The target is a SOUL heme-binding protein from Tracheophyta.

Target sequence: MGMVLGKISVETPKYELVRKEDGFEVRDYAPRIIAEVSYDPAEMRSGRDGGFSILADYIGALGKPKNEPAQKIAMTAPVITKQSSSGGAIANAPVIESKSDGRVTMQFVLPSGLTMESIPRPMDERVRVIPLPQQKFGVLGFTGVAGDDLVKNKVELLRKNLAAAGYQVAGDYILARYNPPWTPGFLRTNEVMLPLE

Starting nanobody (VHH), numbered sequentially along the chain: QVQLQESGGGLVQAGGSLRLSCAASGRTSSLDFMGWFRQAPGKEREFVTAIGWKIDLANYADSVKGRFTISRDNAKNTAYLQMNSLKPEDTAVYYCAGGRIDYDTGEGEYDYWGQGTQVTVSS

Modelled complex:
């Protein structure tokens, strides 16, 4: 039998499907625990320590885990990125034409079998472990390279679909990438997600 | 820059096995992952498999799952593709490829390509 290299199980966050439409879903995500890092991309682009590598070091994907007591943590999908404090008013802001706040938050969802008490402490002070509450999201999936223009278009479409269906958006979008970095762009699966009231 | 050189291609009968190698040279510290693509006559190049150079995680195209295994030997800067239970549909030019991960986003692109090696599976 040609045994596959399936030694690493890839888990995804649990949710209940609330509504499925052509062009979006509403999902009610269960409470979950994340490890996150927030960074200014300009500072990180000049160095070897990007958000992904910092979190990968924490879980031990790149070698010795940077956590205490030392414990390798299984990698899950998706990897989440989000903008902090975007000026995301869809209506015109009379003072500022356009301004990116520049900060990005990257999150790994930790395996569901872990608890705040069992999760090892990050050794890197940039890493935070946070319990997230149950949360409804509107979700729109798409394939391909998740470049800025495509993501903006998908978020705009999702906002329109949710509004037409009578939902109220409660905050900024997040981007979920489901594939390892070496997956060719045209084979990648991504989702934009908007938190709902 | 990184140069990639495939070897191990050839003619094999259906049901047989073949092992491809891809040796990396040059600035191999720039290499974060390696993988394999293939192109059959008259078809577009398709993804076969890839593995991280540090991250022990591989993924496979559905058409090869359970039959192909990717591995690497970091000391030799070499990736391997073990192909078992070969079918005539596996006949293609096999390309080694690799790239760097943007550690800010966790995305990779295939920047380096080998010249390809022919695999022919006879019925």
């Amino acid at each position: 039998m040609g045994m596959v290299l399936g030694k690493i199980s890839v888990e995804t966050p649990k949710y209940e499907l609330v509504r499925k439409e052509d062009g979006f879903e509403v999902r009610d995500y269960a409470p979950r625990i994340i490890a996150e890092v927030s960074y200014d991309p300009a500072e990180m682009r000049s160095g070897r320590d990007g958000g992904f590598s910092i979190l990968a070091d924490y879980i031990g994907a790149l070698g010795k885990p940077k956590n205490e007591p030392a414990q390798k943590i299984a990698m899950t999908a998706p990897v989440i990125t989000k903008q902090s404090s975007s000026g995301g008013a869809i209506a015109n802001a009379p003072v500022i034409e356009s301004k990116s706040d520049g900060r990005v938050t990257m999150q790994f969802v930790l395996p569901s079998g872990l608890t705040m008490e069992s999760i090892p402490r990050p050794m890197d002070e940039r890493v935070r472990v946070i319990p997230l509450p149950q949360q409804k999201f509107g979700v729109l999936g798409f394939t391909g390279v998740a470049g800025d223009d495509l993501v903006k278009n998908k978020v705009e479409l999702l906002r329109k679909n949710l509004a037409a269906a009578g939902y109220q958006v409660a905050g900024d979008y997040i981007l979920a990438r489901y594939n390892p970095p070496w997956t060719p762009g045209f084979l990648r699966t991504n989702e934009v997600m908007l938190p709902l009231e | 820059q990184v140069q990639l050189q495939e070897s191990g291609g050839g003619l094999v009968q259906a049901g047989g096995s073949l092992r491809l190698s891809c040796a990396a040279s040059g600035r191999t510290s720039s290499l974060d992952f390696m993988g394999w693509f293939r192109q059959a006559p008259g078809k577009e190049r398709e993804f076969v498999t890839a593995i991280g150079w540090k991250i022990d995680l591989a993924n496979y195209a559905d058409s090869v799952k359970g039959r192909f295994t990717i591995s690497r030997d970091n000391a030799k800067n070499t990736a391997y593709l073990q192909m078992n239970s070969l079918k005539p549909e596996d006949t293609a030019v096999y390309y080694c490829a690799g790239g760097r991960i943007d550690y800010d986003t966790g995305e990779g692109e295939y920047d380096y390509w080998g010249q390809g090696t022919q695999v022919t599976v006879s019925s």

All structures and effects on binding described here come from computation, and none has been measured.

The first trial makes I55G in CDR2 and Y110L in CDR3, and the modelled interaction gets much weaker. In the starting design, I55 lies against the target's F52, A61, L62 and W182, while Y110 rests on W182 and hydrogen-bonds to its backbone. The variant cannot be placed reliably, but glycine gives up the hydrophobic side chain and leucine has no hydroxyl, so either loss could matter. The starting design remains the running best.

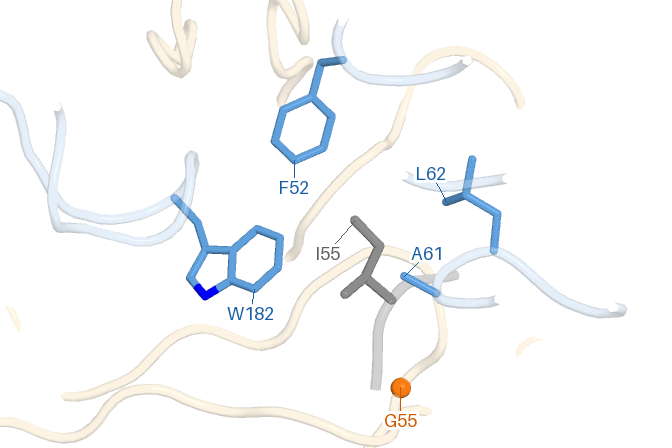
I55G laid onto the earlier pose, with the old side chain in gray, the new residue in orange and target residues F52, A61, L62 and W182 in blue. Only one of the repeated predictions is pictured each time, with dashes for its possible hydrogen bonds; a bond that most other predictions lack is treated as absent in the text.

Pairing A50L in CDR2 with G108E in CDR3 is predicted to weaken binding. The binder's A50 touches target W182, and the backbone of its G108 hydrogen-bonds to target P181 and R188. No dependable pose emerges for the variant. Both original residues are small and close to the target, so the replacements may simply lack room.

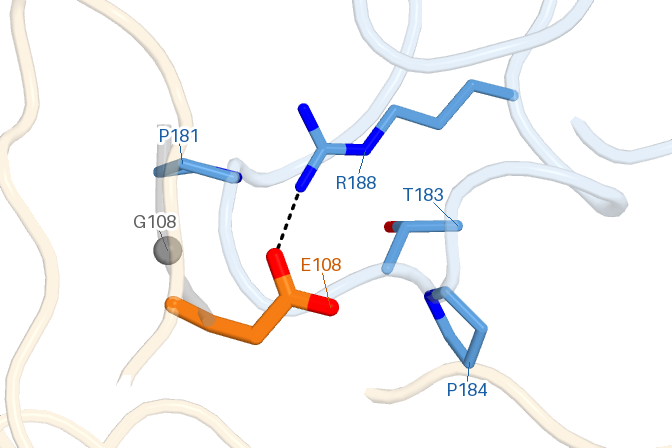
G108E with target residues P181, T183, P184 and R188.

Next come L57N in CDR2 and Y103G in CDR3, which together are expected to enhance affinity. Leucine 57 touched target P180 and W182, and asparagine keeps only W182. At binder position 103, the ring's packing against target F52 and S53 disappears, and the backbone hydrogen bonds move from target G51 and F52 to F52 and S53. Backbone pairing may matter more here than an aromatic ring, although the mutations cannot be credited separately. Both enter the running best.

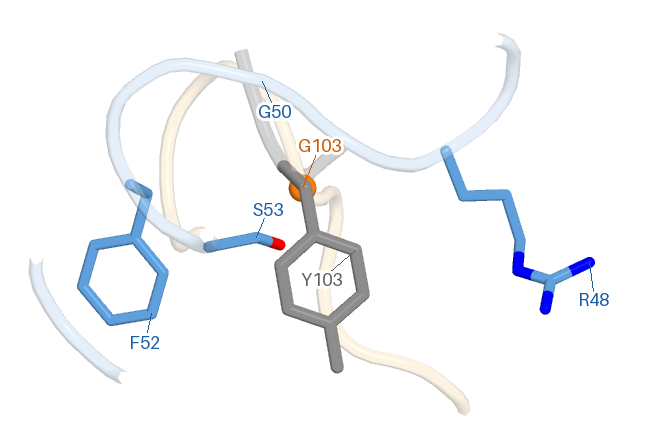
Y103G with target residues R48, G50, F52 and S53.

The combination of I55V and Y110W is disfavored by the calculation. Isoleucine 55 reached target A61, L62 and W182, whereas the shorter valine only grazes L62. Tryptophan 110 keeps the packing and hydrogen bond that tyrosine made with target W182. The visible loss is at position 55, but that does not clear the tryptophan.

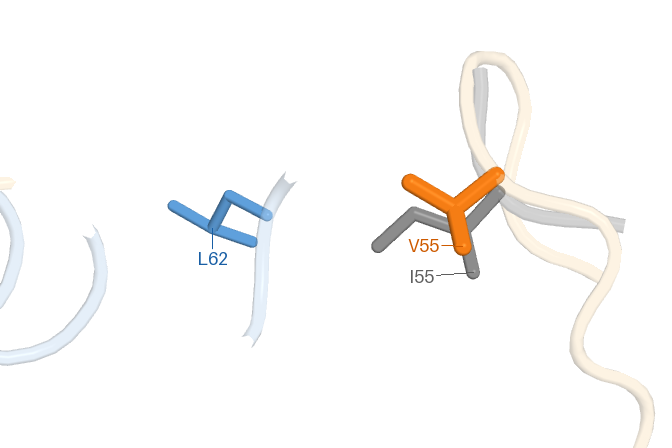
I55V beside target L62, with the old binder laid onto the new pose.

With N57L and G103P, the modelled interaction gets weaker. The restored leucine touches target M3 and P180 as well as W182, but proline 103 loses the backbone hydrogen bonds to target F52 and S53 and merely brushes P41. The binder shifts, parting its I55 from target A61 and its I101 from target F52. Proline has no amide hydrogen and restricts the backbone, which plausibly spoils the pairing.

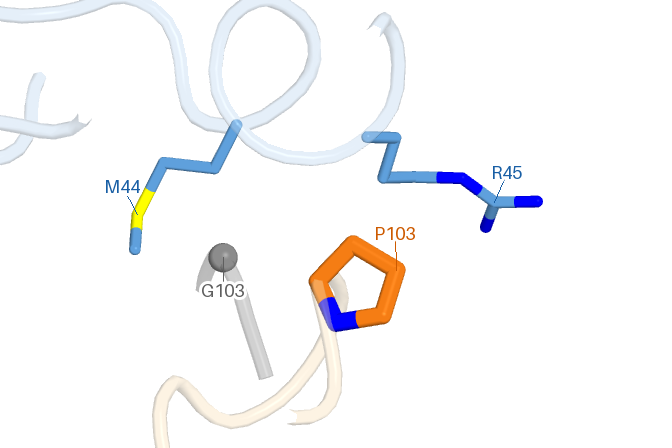
G103P near target M44 and R45, with the old binder laid onto the new pose.

Two CDR3 mutations, I101Y and E107D, are expected to reduce affinity sharply. In the running best, I101 sits against target F52 and P181, and E107 forms salt bridges with target R177 and R188. The variant has no trustworthy pose to inspect. Tyrosine might crowd its site and aspartate has a shorter reach, but this trial cannot distinguish those effects.

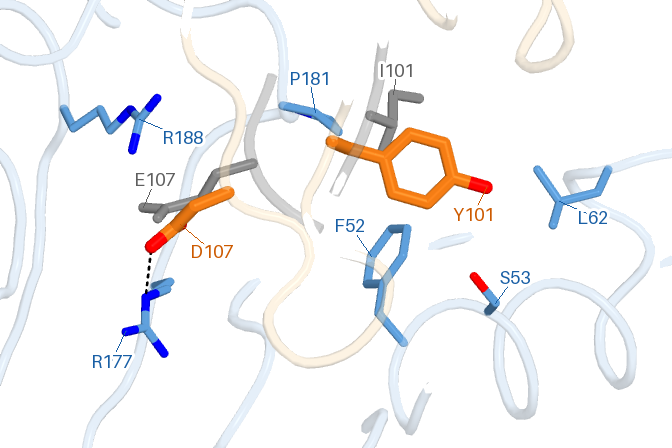
I101Y and E107D with target residues F52, R177, P181 and R188.

A50V in CDR2 with T105Y in CDR3 is predicted to be very harmful. Valine keeps alanine's contact with target W182. Threonine 105 only skimmed target F52, M106 and R177, while tyrosine packs against these, adds V79 and P181, and hydrogen-bonds to the N179 backbone. However, the pose moves, and binder G103 loses its backbone bond to target F52 while I101 and E107 lose packing. The new contacts seem to come at the expense of the loop's existing fit.

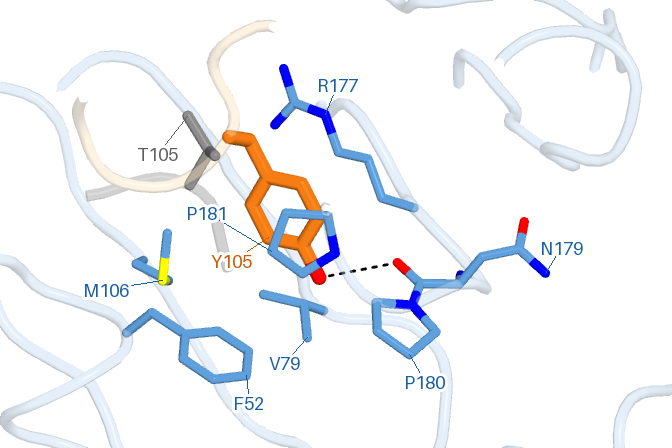
T105Y among target residues F52, V79, M106, R177, N179 and P181.

The calculation strongly disfavors I51L in CDR2 combined with E109S in CDR3. Binder residue 51 makes only glancing contact with target W182 before and after, and serine 109 loses the glutamate's marginal contact with target R188. These small differences do not explain so large an effect.

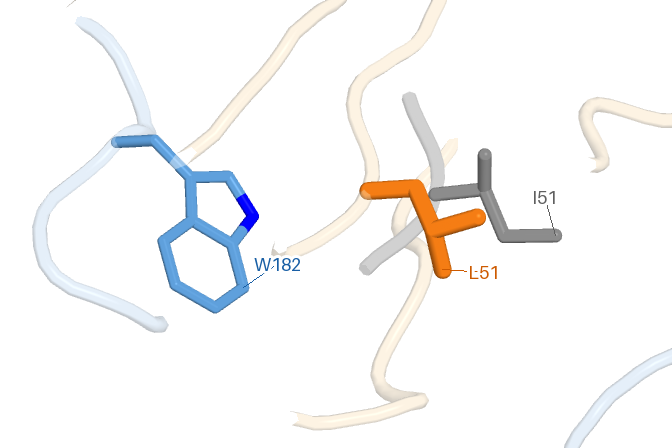
I51L with target residue W182.

Y110W on its own is predicted to weaken binding. The indole still lies on target W182 and hydrogen-bonds to its backbone, but binder I55 loses its contact with W182. The larger ring may disturb how the binder's other residues fit around that tryptophan. This also means the earlier result with I55V cannot be blamed on valine alone.

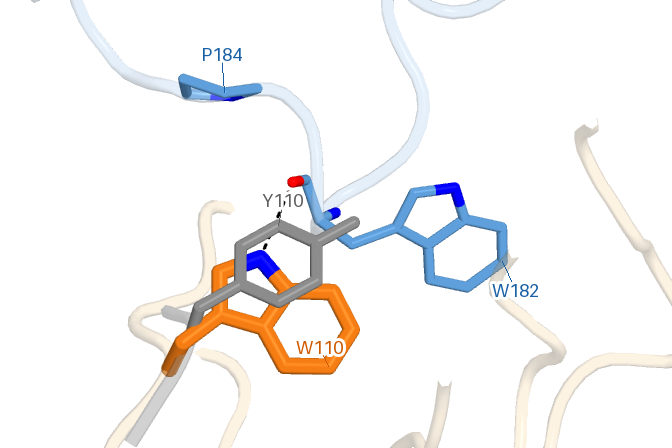
Y110W with target residues W182 and P184.

When the CDR3 mutations G106R and Y110I are combined, the modelled interaction becomes far weaker. Glycine 106 lay in light contact with target F52 and P181, and the variant's placement is uncertain. Arginine would bring bulk and charge to a largely hydrophobic spot, while isoleucine cannot supply tyrosine's hydrogen bond to target W182. Either could contribute.

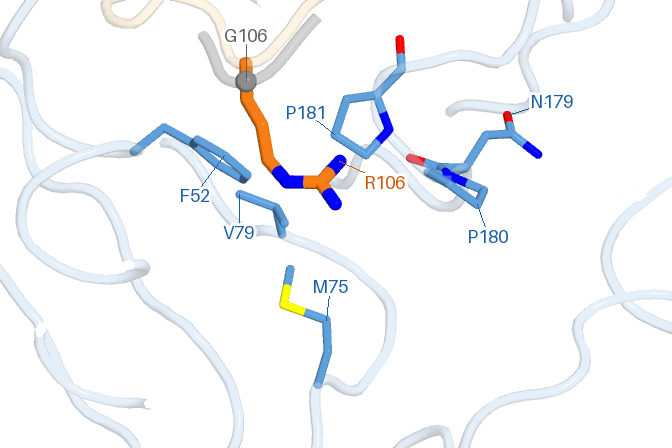
G106R laid onto the earlier pose, with target residues F52, M75, V79 and P181.

The single mutation G106L is expected to reduce affinity greatly. Where glycine hardly met the target, leucine packs against its F52, V79, M106, R177 and P181. Elsewhere, binder I55 loses target A61 and W182, and binder I101 trades target F52 for W182. A side chain here probably displaces its neighbours or prevents a loop conformation that glycine allows, so filling a hydrophobic space need not pay.

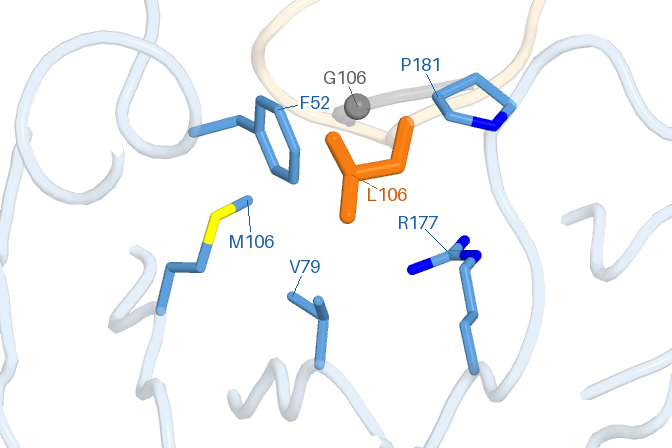
G106L among target residues F52, V79, M106, R177 and P181.

G106M together with E107Q is predicted to weaken binding substantially. The new methionine lies against the target's F52, M106 and P181. Glutamine 107, being neutral, loses the salt bridges to target R177 and R188 and touches V145 instead. The binder also shifts, breaking the backbone bond between its G103 and target F52. Added bulk and lost charge are both plausible causes.

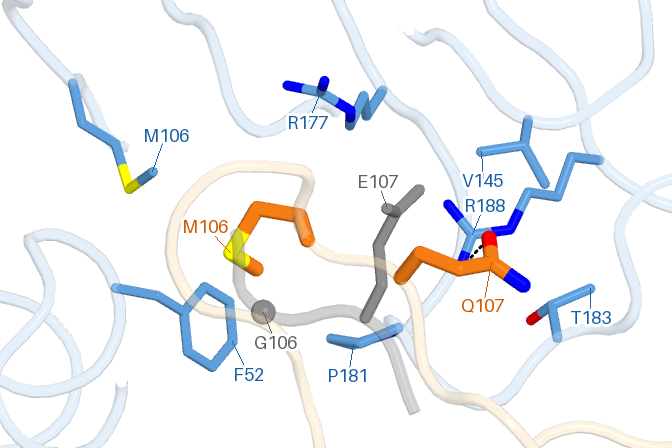
G106M and E107Q with the target's F52, M106, V145, R177, P181 and R188.

Combining G52S in CDR2 with G106F is heavily disfavored by the calculation. The binder's G52 only brushed target W182, and the variant yields no reliable structure. The serine's role is unknown, but every replacement of binder G106 has now accompanied a large predicted loss, consistent with a need for glycine there.

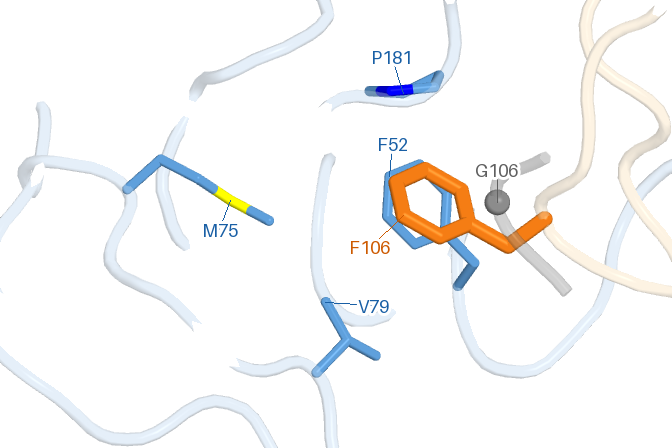
G106F laid onto the earlier pose, with target residues F52, M75, V79 and P181.

With G103E and E107D in CDR3, the modelled interaction gets stronger. Glycine 103 offered only backbone bonds to target F52 and S53. Glutamate bonds through its backbone to target Y39, G51 and F52 and packs against G50 and S53, while its side chain hydrogen-bonds to the S53 hydroxyl and the backbone of F52 and S53. Those residues are helical, and a carboxylate is well suited to the free amide groups at the start of a helix. Aspartate 107 keeps the salt bridges to target R177 and R188, which makes I101Y the likelier cause of the earlier loss with E107D. Neither mutation is isolated here, and both join the running best.

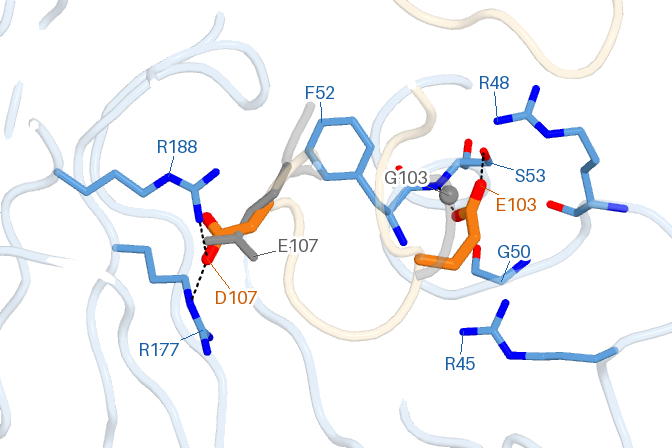
G103E and E107D with target residues G50, F52, S53, R177 and R188.

E103F alone is predicted to be very harmful. Phenylalanine lies against target R48 and gives up the whole hydrogen-bond network with Y39, G51, F52 and S53. The binder's K54, I55 and I101 also lose packing on target L62, A61 and F52, respectively. This suggests that the glutamate helps seat the wider interface in a way that a nonpolar ring cannot.

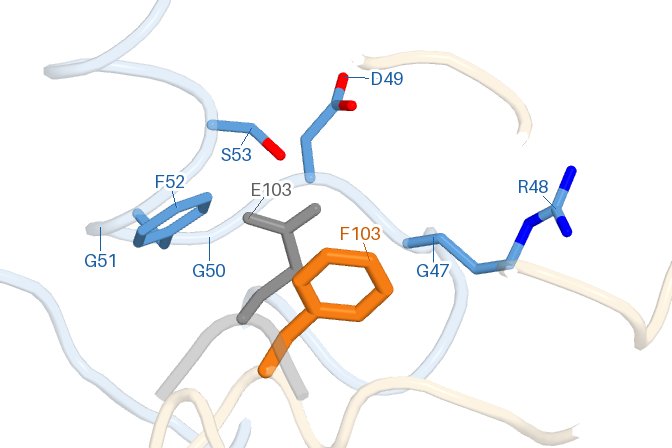
E103F with target residues R48, G50, G51, F52 and S53.

Making E103K and D107Y together is expected to reduce affinity. Lysine touches target G50 and pairs its backbone with F52 and S53, but lacks the carboxylate's hydrogen bonds. Tyrosine rests against target R177 and R188 without forming salt bridges. Both sites stay in contact, so the loss probably reflects the removal of one or both acidic groups.

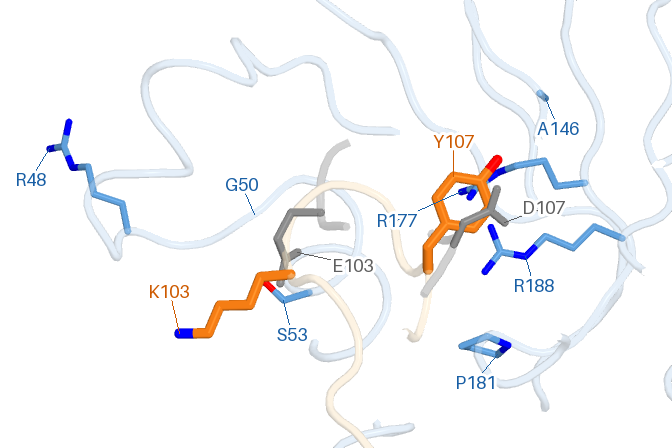
E103K and D107Y with target residues R48, G50, S53, R177 and R188.

N57A in CDR2 is predicted to strengthen binding, and it is carried forward. Alanine touches target W182 just as asparagine did, so the contacts do not explain the gain. One possibility is that a methyl group supplies enough packing without leucine's bulk or the cost of partly burying an amide.

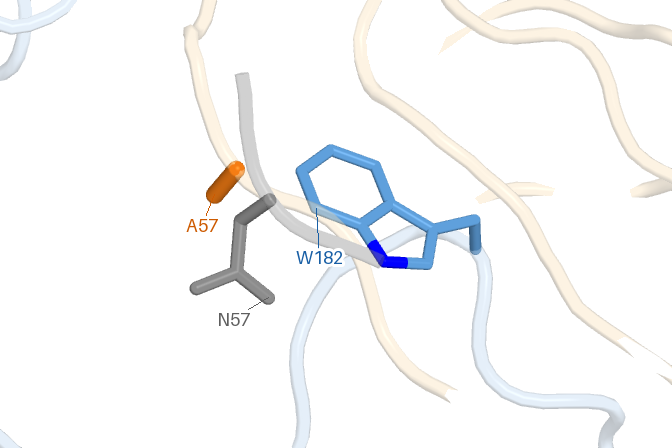
N57A with target residue W182.

The best design overall differs from the start by L57A, Y103E and E107D. Its interface is modelled with confidence, and it is predicted to bind far more strongly than the starting nanobody.

Final sequence: QVQLQESGGGLVQAGGSLRLSCAASGRTSSLDFMGWFRQAPGKEREFVTAIGWKIDAANYADSVKGRFTISRDNAKNTAYLQMNSLKPEDTAVYYCAGGRIDEDTGDGEYDYWGQGTQVTVSS

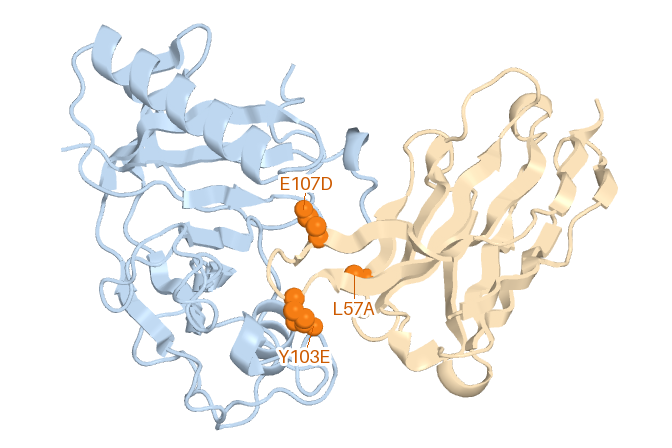
The whole final complex, with the target in pale blue, the binder in pale orange and the side chains from L57A, Y103E and E107D as orange spheres.

The predictions favor a binder that surrounds target W182 with a close-fitting, largely hydrophobic surface. Binder F33, A50, I55, A57, N59 and Y110 provide it, with N59 and Y110 adding hydrogen bonds and framework F37 and F47 covering target P184. Alanine is preferred to asparagine at 57, and tyrosine to tryptophan at 110. The isoleucines at 55 and 101, which both meet target F52, appear worth keeping, although neither was changed alone.

In CDR3, the calculations favor acidic residues at two sites: glutamate at 103 to hydrogen-bond with the target's G51 to S53 segment, and a carboxylate at 107, aspartate in the best design, to pair with target R177 and R188. They also favor glycine at binder position 106, and probably at 108, whose backbone bonds to the target. The changes to avoid are removing those charges, putting a ring at 103, and adding bulk at 106 or possibly 105, where larger side chains gain contacts of their own while established ones are lost.